# Side-chain swaps in a minibinder against superoxide dismutase

The target was superoxide dismutase from Euacanthomorphacea.

Target sequence: MERMQGEGEVDHLERPSPLTDKERVMIQDSWGKVYQNCDDAGVAILVRLFVNFPSSKQYFSQFKHIEDQEELEKSPQLRKHARRVMNAINTVVESLENSEKTTSVLQVVGKAHALRHKVEPVYFKILNGVILEVLAEAFSEVMTAEVAAAWTKLFASLYCTITAVYEELGWKKHSTSTG

Starting binder: LSVAEKIIEGFKEVMKGFELEPESKVIIYELEYLLDSGESSLEQVGEAIEFKGRDFGKARFAIALTEVVKLYAEEESARRAAEDFIRELRRELQ

Structure prediction before any mutation:
């Protein structure tokens, strides 16, 4: 019996089915509303990530010495990086109609993090969860249950692409860090 | 106003109005982070781009991108690093 048989939909590490057209439109429409005023949400995402998962902060020389949550929230450097994160998400969303482009974008992102930043792949899974939490709180009227389910499916697919990149690179094939 | 925004606009001018490919955008965001942090070298950026050998498209993109970075970089050390990176990429093209 597969070890994930009762723990959800991650058995064999199988990729979720492709997004339906309805799911893709829901993601694109909801994102369009979020992205218009996303700077504060981007900051909230990074702050929550660093506060709730402090080990993630250690990969960032600019932030690892900042202990106070309020100081993180006010950091211009953190706000700049939050903008980069939100812009990267936007780039992925804009590519969703062409799965080859979506994969290619995630390959660039994954290789940069695996080879340059040496970040364990599980942090992408953690980040995705934090994004959903913050968006559901900040944009509750946009992030209905059905929309959140579509985003969850997308994030699972993106994570599978990231882990495939790490495996291709030979990044600790039997890693002790898994998400 | 950000370095990445300046790079994106400059690159659009070089490409004569073509929309940047999605891969190019995320490479620019990574490059901006490296330039802003001051703790990373353009060698490490090159590794992240994973340029090797005969991928002339990636090499041309990286050269064009770095030429634009050189135009907008405010720090002399960043301009010198960009020049060194371009020189290295041209050697890889042969």

All structures and effects of sequence changes were computed predictions, not measurements.

## Trial 1

Against the starting design, Val26Thr with Glu39His likely lost on binding. Val26, in binder helix 2, had nestled among target Thr91, Val105, Val108 and Val109, while loop residue Glu39 hydrogen-bonded to target Ser61. The variant could not be placed reliably. Threonine's hydroxyl may have suited that greasy patch poorly, though either swap could have been responsible.

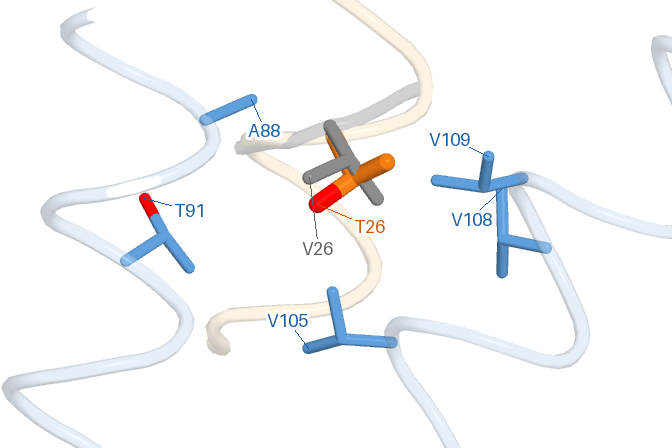
Val26Thr near target Thr91, Val105, Val108 and Val109, with the old side chain gray, the new one orange and target residues blue. Only one of the repeated predictions is pictured each time, with dashes for its possible hydrogen bonds; the text follows the consensus of the predictions, so the two can differ.

## Trial 2

The short version for Pro22Asn, Tyr29Arg, Leu34Phe and Glu50Ile: likely much worse binding. In helix 2, Tyr29 had rested on target Arg84, Asn87 and Ala88, and Leu34 on target Arg116. Glu50, in helix 3, had salt-bridged target Lys111. No dependable pose emerged, but adding positive charge and removing an acid plausibly clashed with this basic surface.

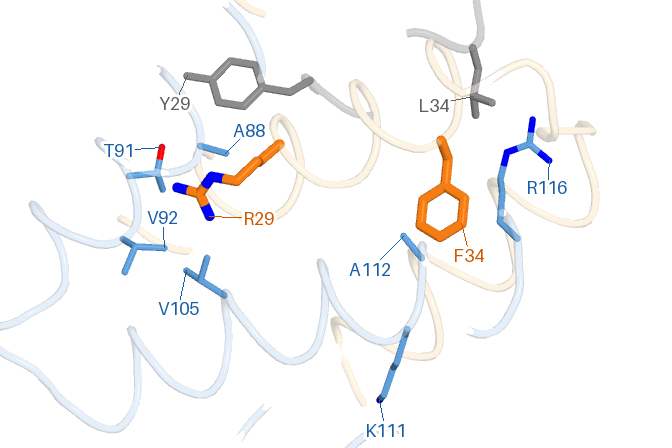
Tyr29Arg and Leu34Phe, overlaid on the earlier pose, with target Ala88, Thr91 and Arg116.

## Trial 3

Lys25Arg, Tyr29Leu, Asp36Phe and Glu47Ala were worth a look, because together they sharply impaired predicted binding. Lys25 and Asp36, in helix 2, had salt-bridged target Glu94 and Arg84 respectively. The new arrangement was uncertain; losing Asp36's charge or Tyr29's ring may have mattered.

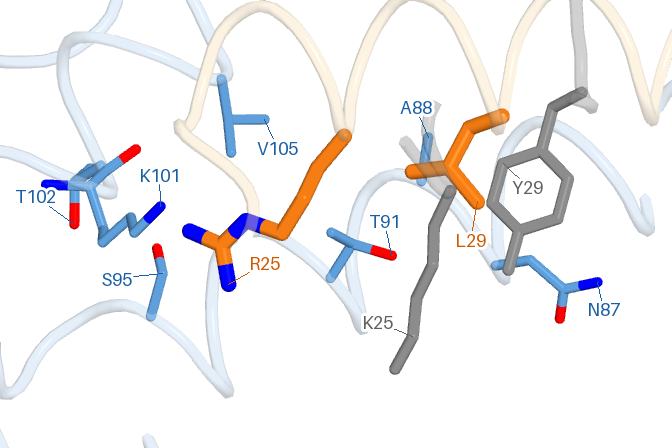
Tyr29Leu and Lys25Arg, overlaid on the earlier pose, with target Asn87, Ala88 and Thr91.

## Trial 4

In a word, the prediction for Val26Tyr, Tyr29Leu, Tyr33Ser and Glu47Val was worse. Tyr33, in helix 2, had lain against target His81, Arg84 and His117. Serine could hardly cover that surface, and tyrosine might crowd Val26's site, but no trustworthy pose confirmed either idea.

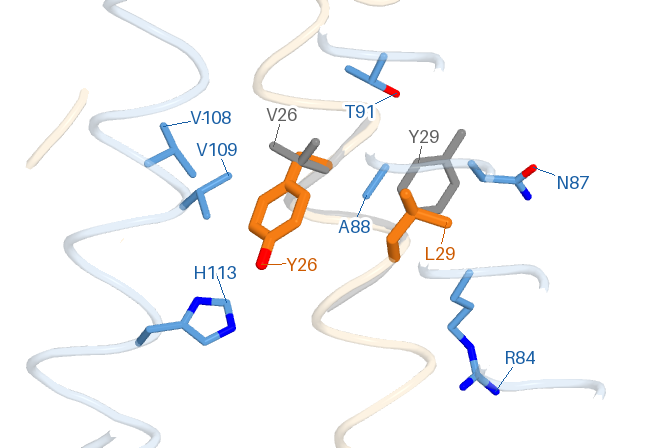
Val26Tyr and Tyr29Leu with target Asn87, Ala88, Thr91 and Val108.

## Trial 5

Against the best design so far, still the original, Glu30Pro with Glu39Ser likely lost heavily on binding. Glu30 had salt-bridged target Arg116 and hydrogen-bonded to target His117. Proline offers neither interaction and may have distorted helix 2, although the variant's placement was unresolved.

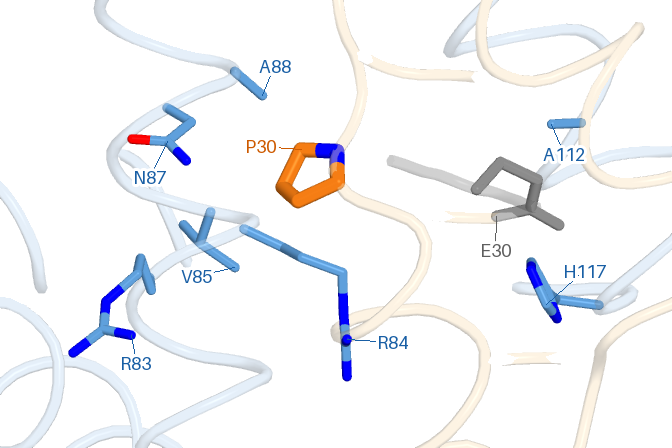
Glu30Pro, overlaid on the earlier pose, with target Arg84, Ala112 and His117.

## Trial 6

The short version for Lys52Phe with Glu92Leu: likely better binding. Lys52, in helix 3, had lacked a stable partner, whereas phenylalanine settled onto target Val108 and Ala112. Position 92, in binder helix 5, made no lasting contact either way. Binder Asp36 also reached target Lys80, and binder Phe51 reached target Leu115. Covering nonpolar surface plausibly helped, though neither swap was tested alone. Both were carried forward.

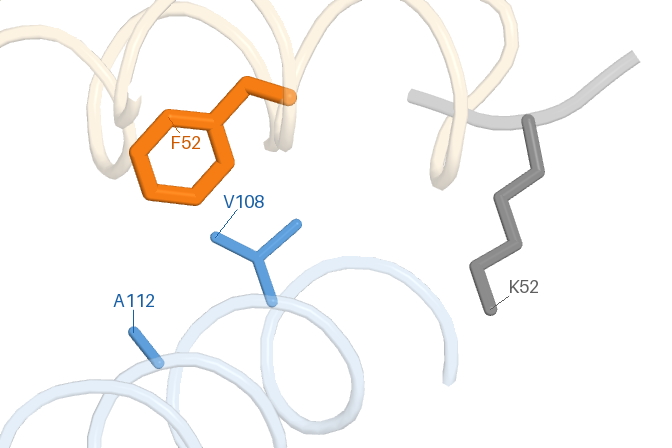
Lys52Phe with target Val108 and Ala112, the old binder overlaid on the new pose.

## Trial 7

Lys25Asn with Glu39Arg merited a look, because the pair weakened predicted binding. Lys25's salt bridge to target Glu94 gave way to an asparagine that only grazed target Thr91, and binder Arg39 did not hold target Ser61 as glutamate had. Either loss could explain the decline.

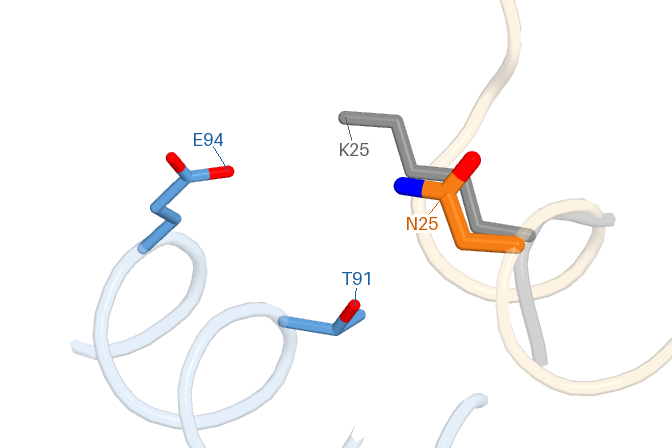
Lys25Asn with target Thr91 and Glu94.

## Trial 8

Summed up briefly, Tyr29His with Glu32Val was predicted to be far worse. Tyr29 had covered target Asn87 and Ala88, while Glu32, also in helix 2, leaned on target Arg84. With no reliable pose, histidine's smaller ring and valine's weak helix preference remained only possible causes.

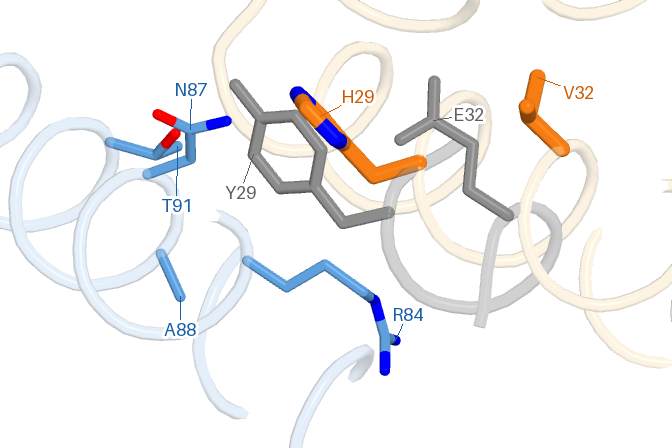
Tyr29His and Glu32Val with target Arg84, Asn87 and Ala88.

## Trial 9

Against the best design so far, Pro22Thr with Asp36Glu likely lost badly on binding. Pro22 had only brushed the target, but Asp36 had salt-bridged target Lys80 and Arg84. The variant found no convincing placement. Since glutamate kept the charge, its extra length or the missing proline may have been responsible.

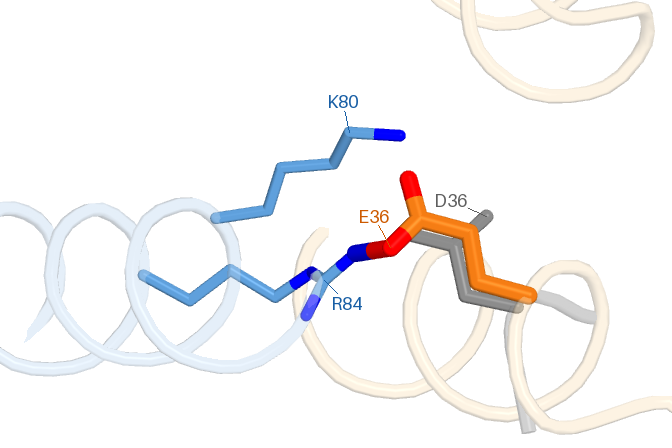
Asp36Glu with target Lys80 and Arg84.

## Trial 10

The short version for Glu32Pro: likely much worse binding. Glu32 had touched target Arg84; the new contacts could not be trusted. Proline lacks the backbone hydrogen that a mid-helix position needs, so it probably disrupted the main binding helix.

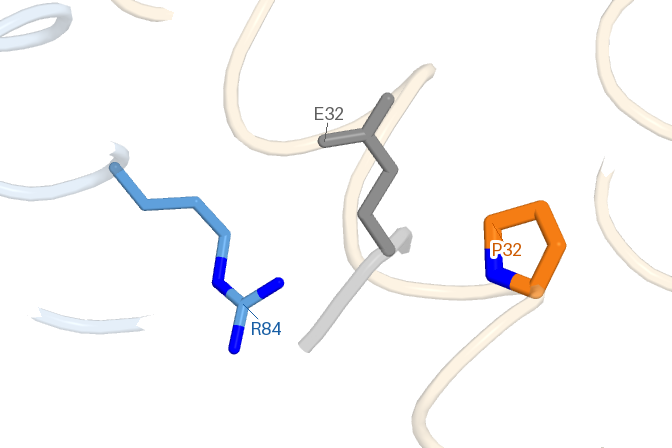
Glu32Pro, overlaid on the earlier pose, with target Arg84.

## Trial 11

Pro22Asp deserved a look, because it impaired predicted binding. At the start of helix 2, proline had skimmed target Thr91, Lys101 and Val105. Aspartate pressed closer to the first two but brought its negative charge near target Glu94, and binder Glu39 lost packing against target Ser61. Repulsion may have outweighed the closer fit.

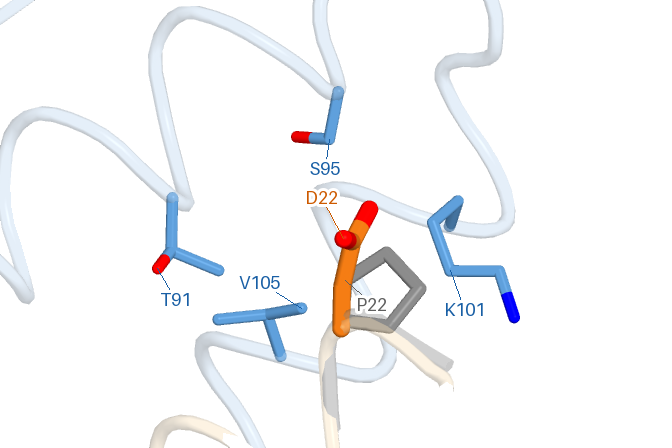
Pro22Asp with target Thr91, Ser95, Lys101 and Val105.

## Trial 12

In a word, the forecast for Pro22Ile with Phe56Trp was worse. Isoleucine gained packing against target Thr91 and Val105. However, Phe56, in helix 3, had covered target Gln107, Val108 and Lys111, and tryptophan held none of them, perhaps because it was too bulky. Binder Tyr33 and Glu39 also let go of target Arg84 and Ser61 respectively.

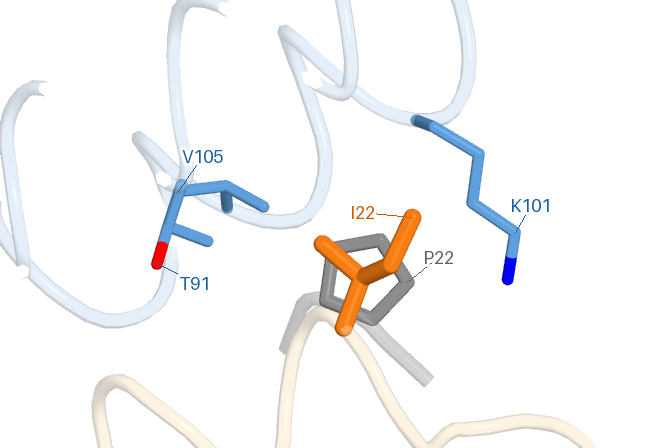
Pro22Ile with target Thr91, Lys101 and Val105.

## Trial 13

Against the best design so far, Glu23Ala, Tyr29Trp, Tyr33Met and Glu76Pro likely lost on binding. In helix 2, Ala23 kept target Ser104 but dropped Val105 and Val108, and Met33 gave up target Phe60 and His117. Binder Trp29 gained target Thr91 as binder Val26 lost it, and binder Glu39 released target Ser61. Position 76, in helix 5, stayed uninvolved. The losses plausibly outweighed the larger ring's reach.

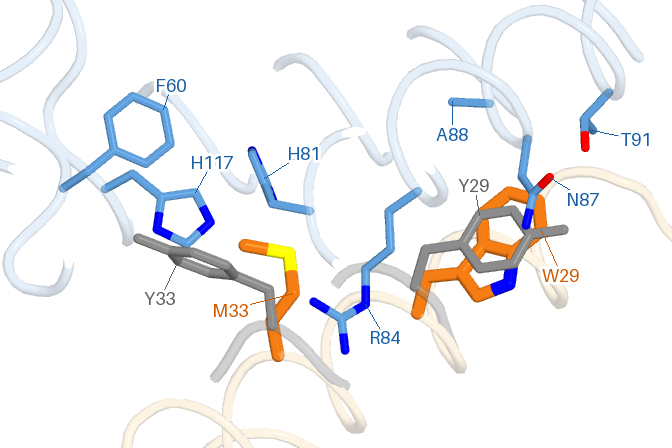
Tyr33Met and Tyr29Trp with target Phe60, His81, Thr91 and His117.

## Trial 14

The short version for Glu21Asp, Pro22Ala, Tyr29Trp and Ser40Val: likely far worse binding. Of these binder residues, only Tyr29 had made firm contact, with target Asn87 and Ala88. The variant's pose was too uncertain for contacts to explain the drop.

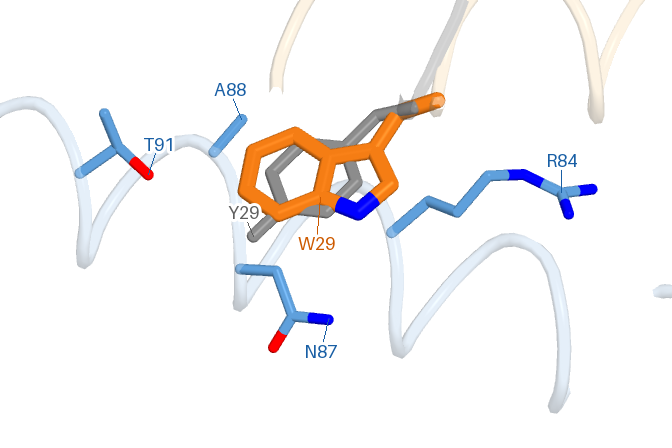
Tyr29Trp with target Arg84, Asn87, Ala88 and Thr91.

## Trial 15

Met15Glu, Lys25Arg, Phe51Glu and Glu76Pro were worth a look, because together they greatly improved predicted binding. Phe51, in helix 3, had rested on target Lys111 and Leu115; glutamate instead salt-bridged target Arg116. Binder Arg25 preserved the bridge to target Glu94, while positions 15 (helix 1) and 76 had no steady partners.

Elsewhere, binder Val26 gained target Ala88 and binder Glu39 bonded to the backbone of target Ser61, although some packing on target Lys80 and Ala112 was lost. Matching an acid to a basic patch was a plausible cause, but no swap was isolated. All four were carried forward.

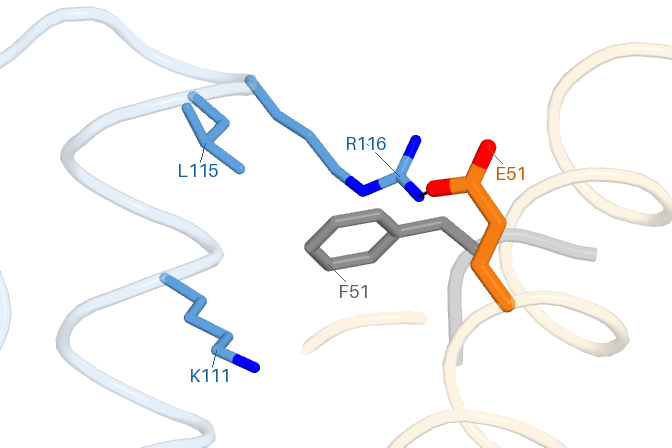
Phe51Glu with target Lys111, Leu115 and Arg116.

## Trial 16

Put briefly, the prediction for Glu23Lys with Asp36His was far worse. Glu23's salt bridge to target Lys101 vanished, and Asp36's bridges to target Lys80 and Arg84 became packing and a hydrogen bond. Removing acids that faced basic residues probably cost more than binder Glu30 recovered by bridging target Arg116.

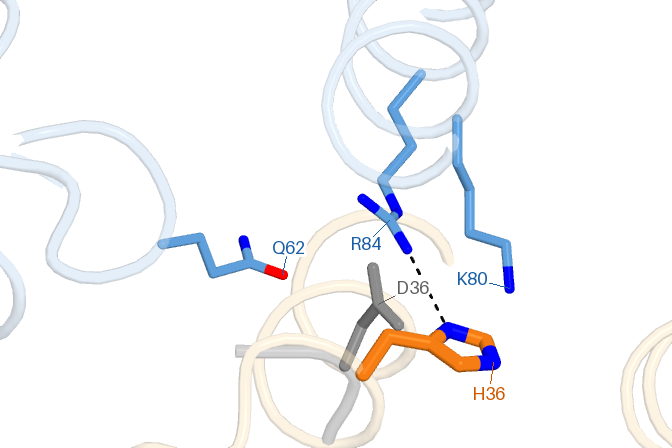
Asp36His with target Gln62, Lys80 and Arg84.

## Trial 17

Against the best design so far, Ser24Asp likely won on binding. Neither side chain at this helix 2 position steadily touched the target, so direct contacts did not explain the gain. Binder Glu30 regained its bridge to target Arg116 and binder Phe56 reached target Ser104, while binder Val26 left target Ala88. Aspartate may have stabilized the helix's first turn, where negative charge is often favorable. The swap was kept.

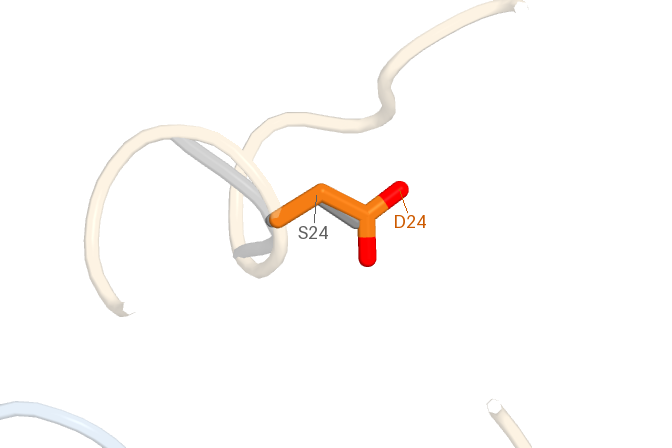
Ser24Asp, with no target residue near enough to draw.

## What this target wants

The best design overall came from trial 17 and was predicted to bind far better than the start. It carried Met15Glu, Ser24Asp, Lys25Arg, Phe51Glu, Lys52Phe, Glu76Pro and Glu92Leu.

Final binder: LSVAEKIIEGFKEVEKGFELEPEDRVIIYELEYLLDSGESSLEQVGEAIEEFGRDFGKARFAIALTEVVKLYAEEPSARRAAEDFIRELRRLLQ

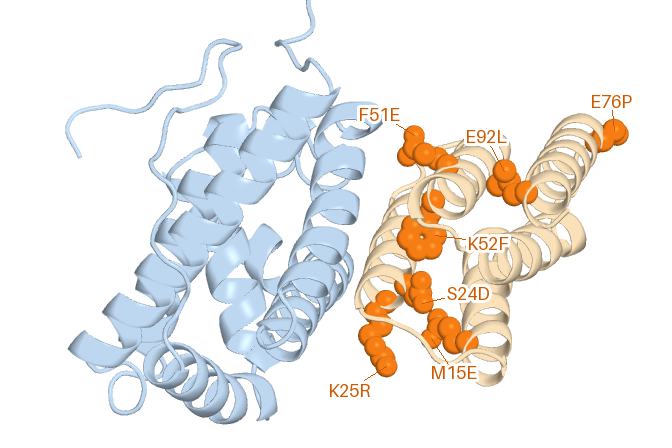
The final complex, with the target pale blue, the binder pale orange and side chains that differ from the start as orange spheres.

The predictions favored a nonpolar center, with binder Val26, Ile27, Phe52 and Phe56 gathered around target Val108. They also favored keeping binder Tyr29 over target Asn87 and Ala88, and binder Tyr33 against target Phe60, His81, Arg84 and His117, although those tyrosines were only ever changed alongside other residues.

Around that center, they favored binder acids: Glu21 and Glu23 for target Lys101, Glu30 and Glu51 for target Arg116, Asp36 for target Lys80 and Arg84, Asp55 for target Lys111, and Glu39 for target Ser61. Binder Asp24 appeared to help indirectly. Near the target's acidic Glu94, the preference was instead for proline at binder position 22 and a basic side chain at 25.

The predictions argued against prolines in the middle of helix 2, stripping acids that faced basic residues, resizing the aromatics at binder positions 29, 33 and 56, and placing negative charge beside target Glu94.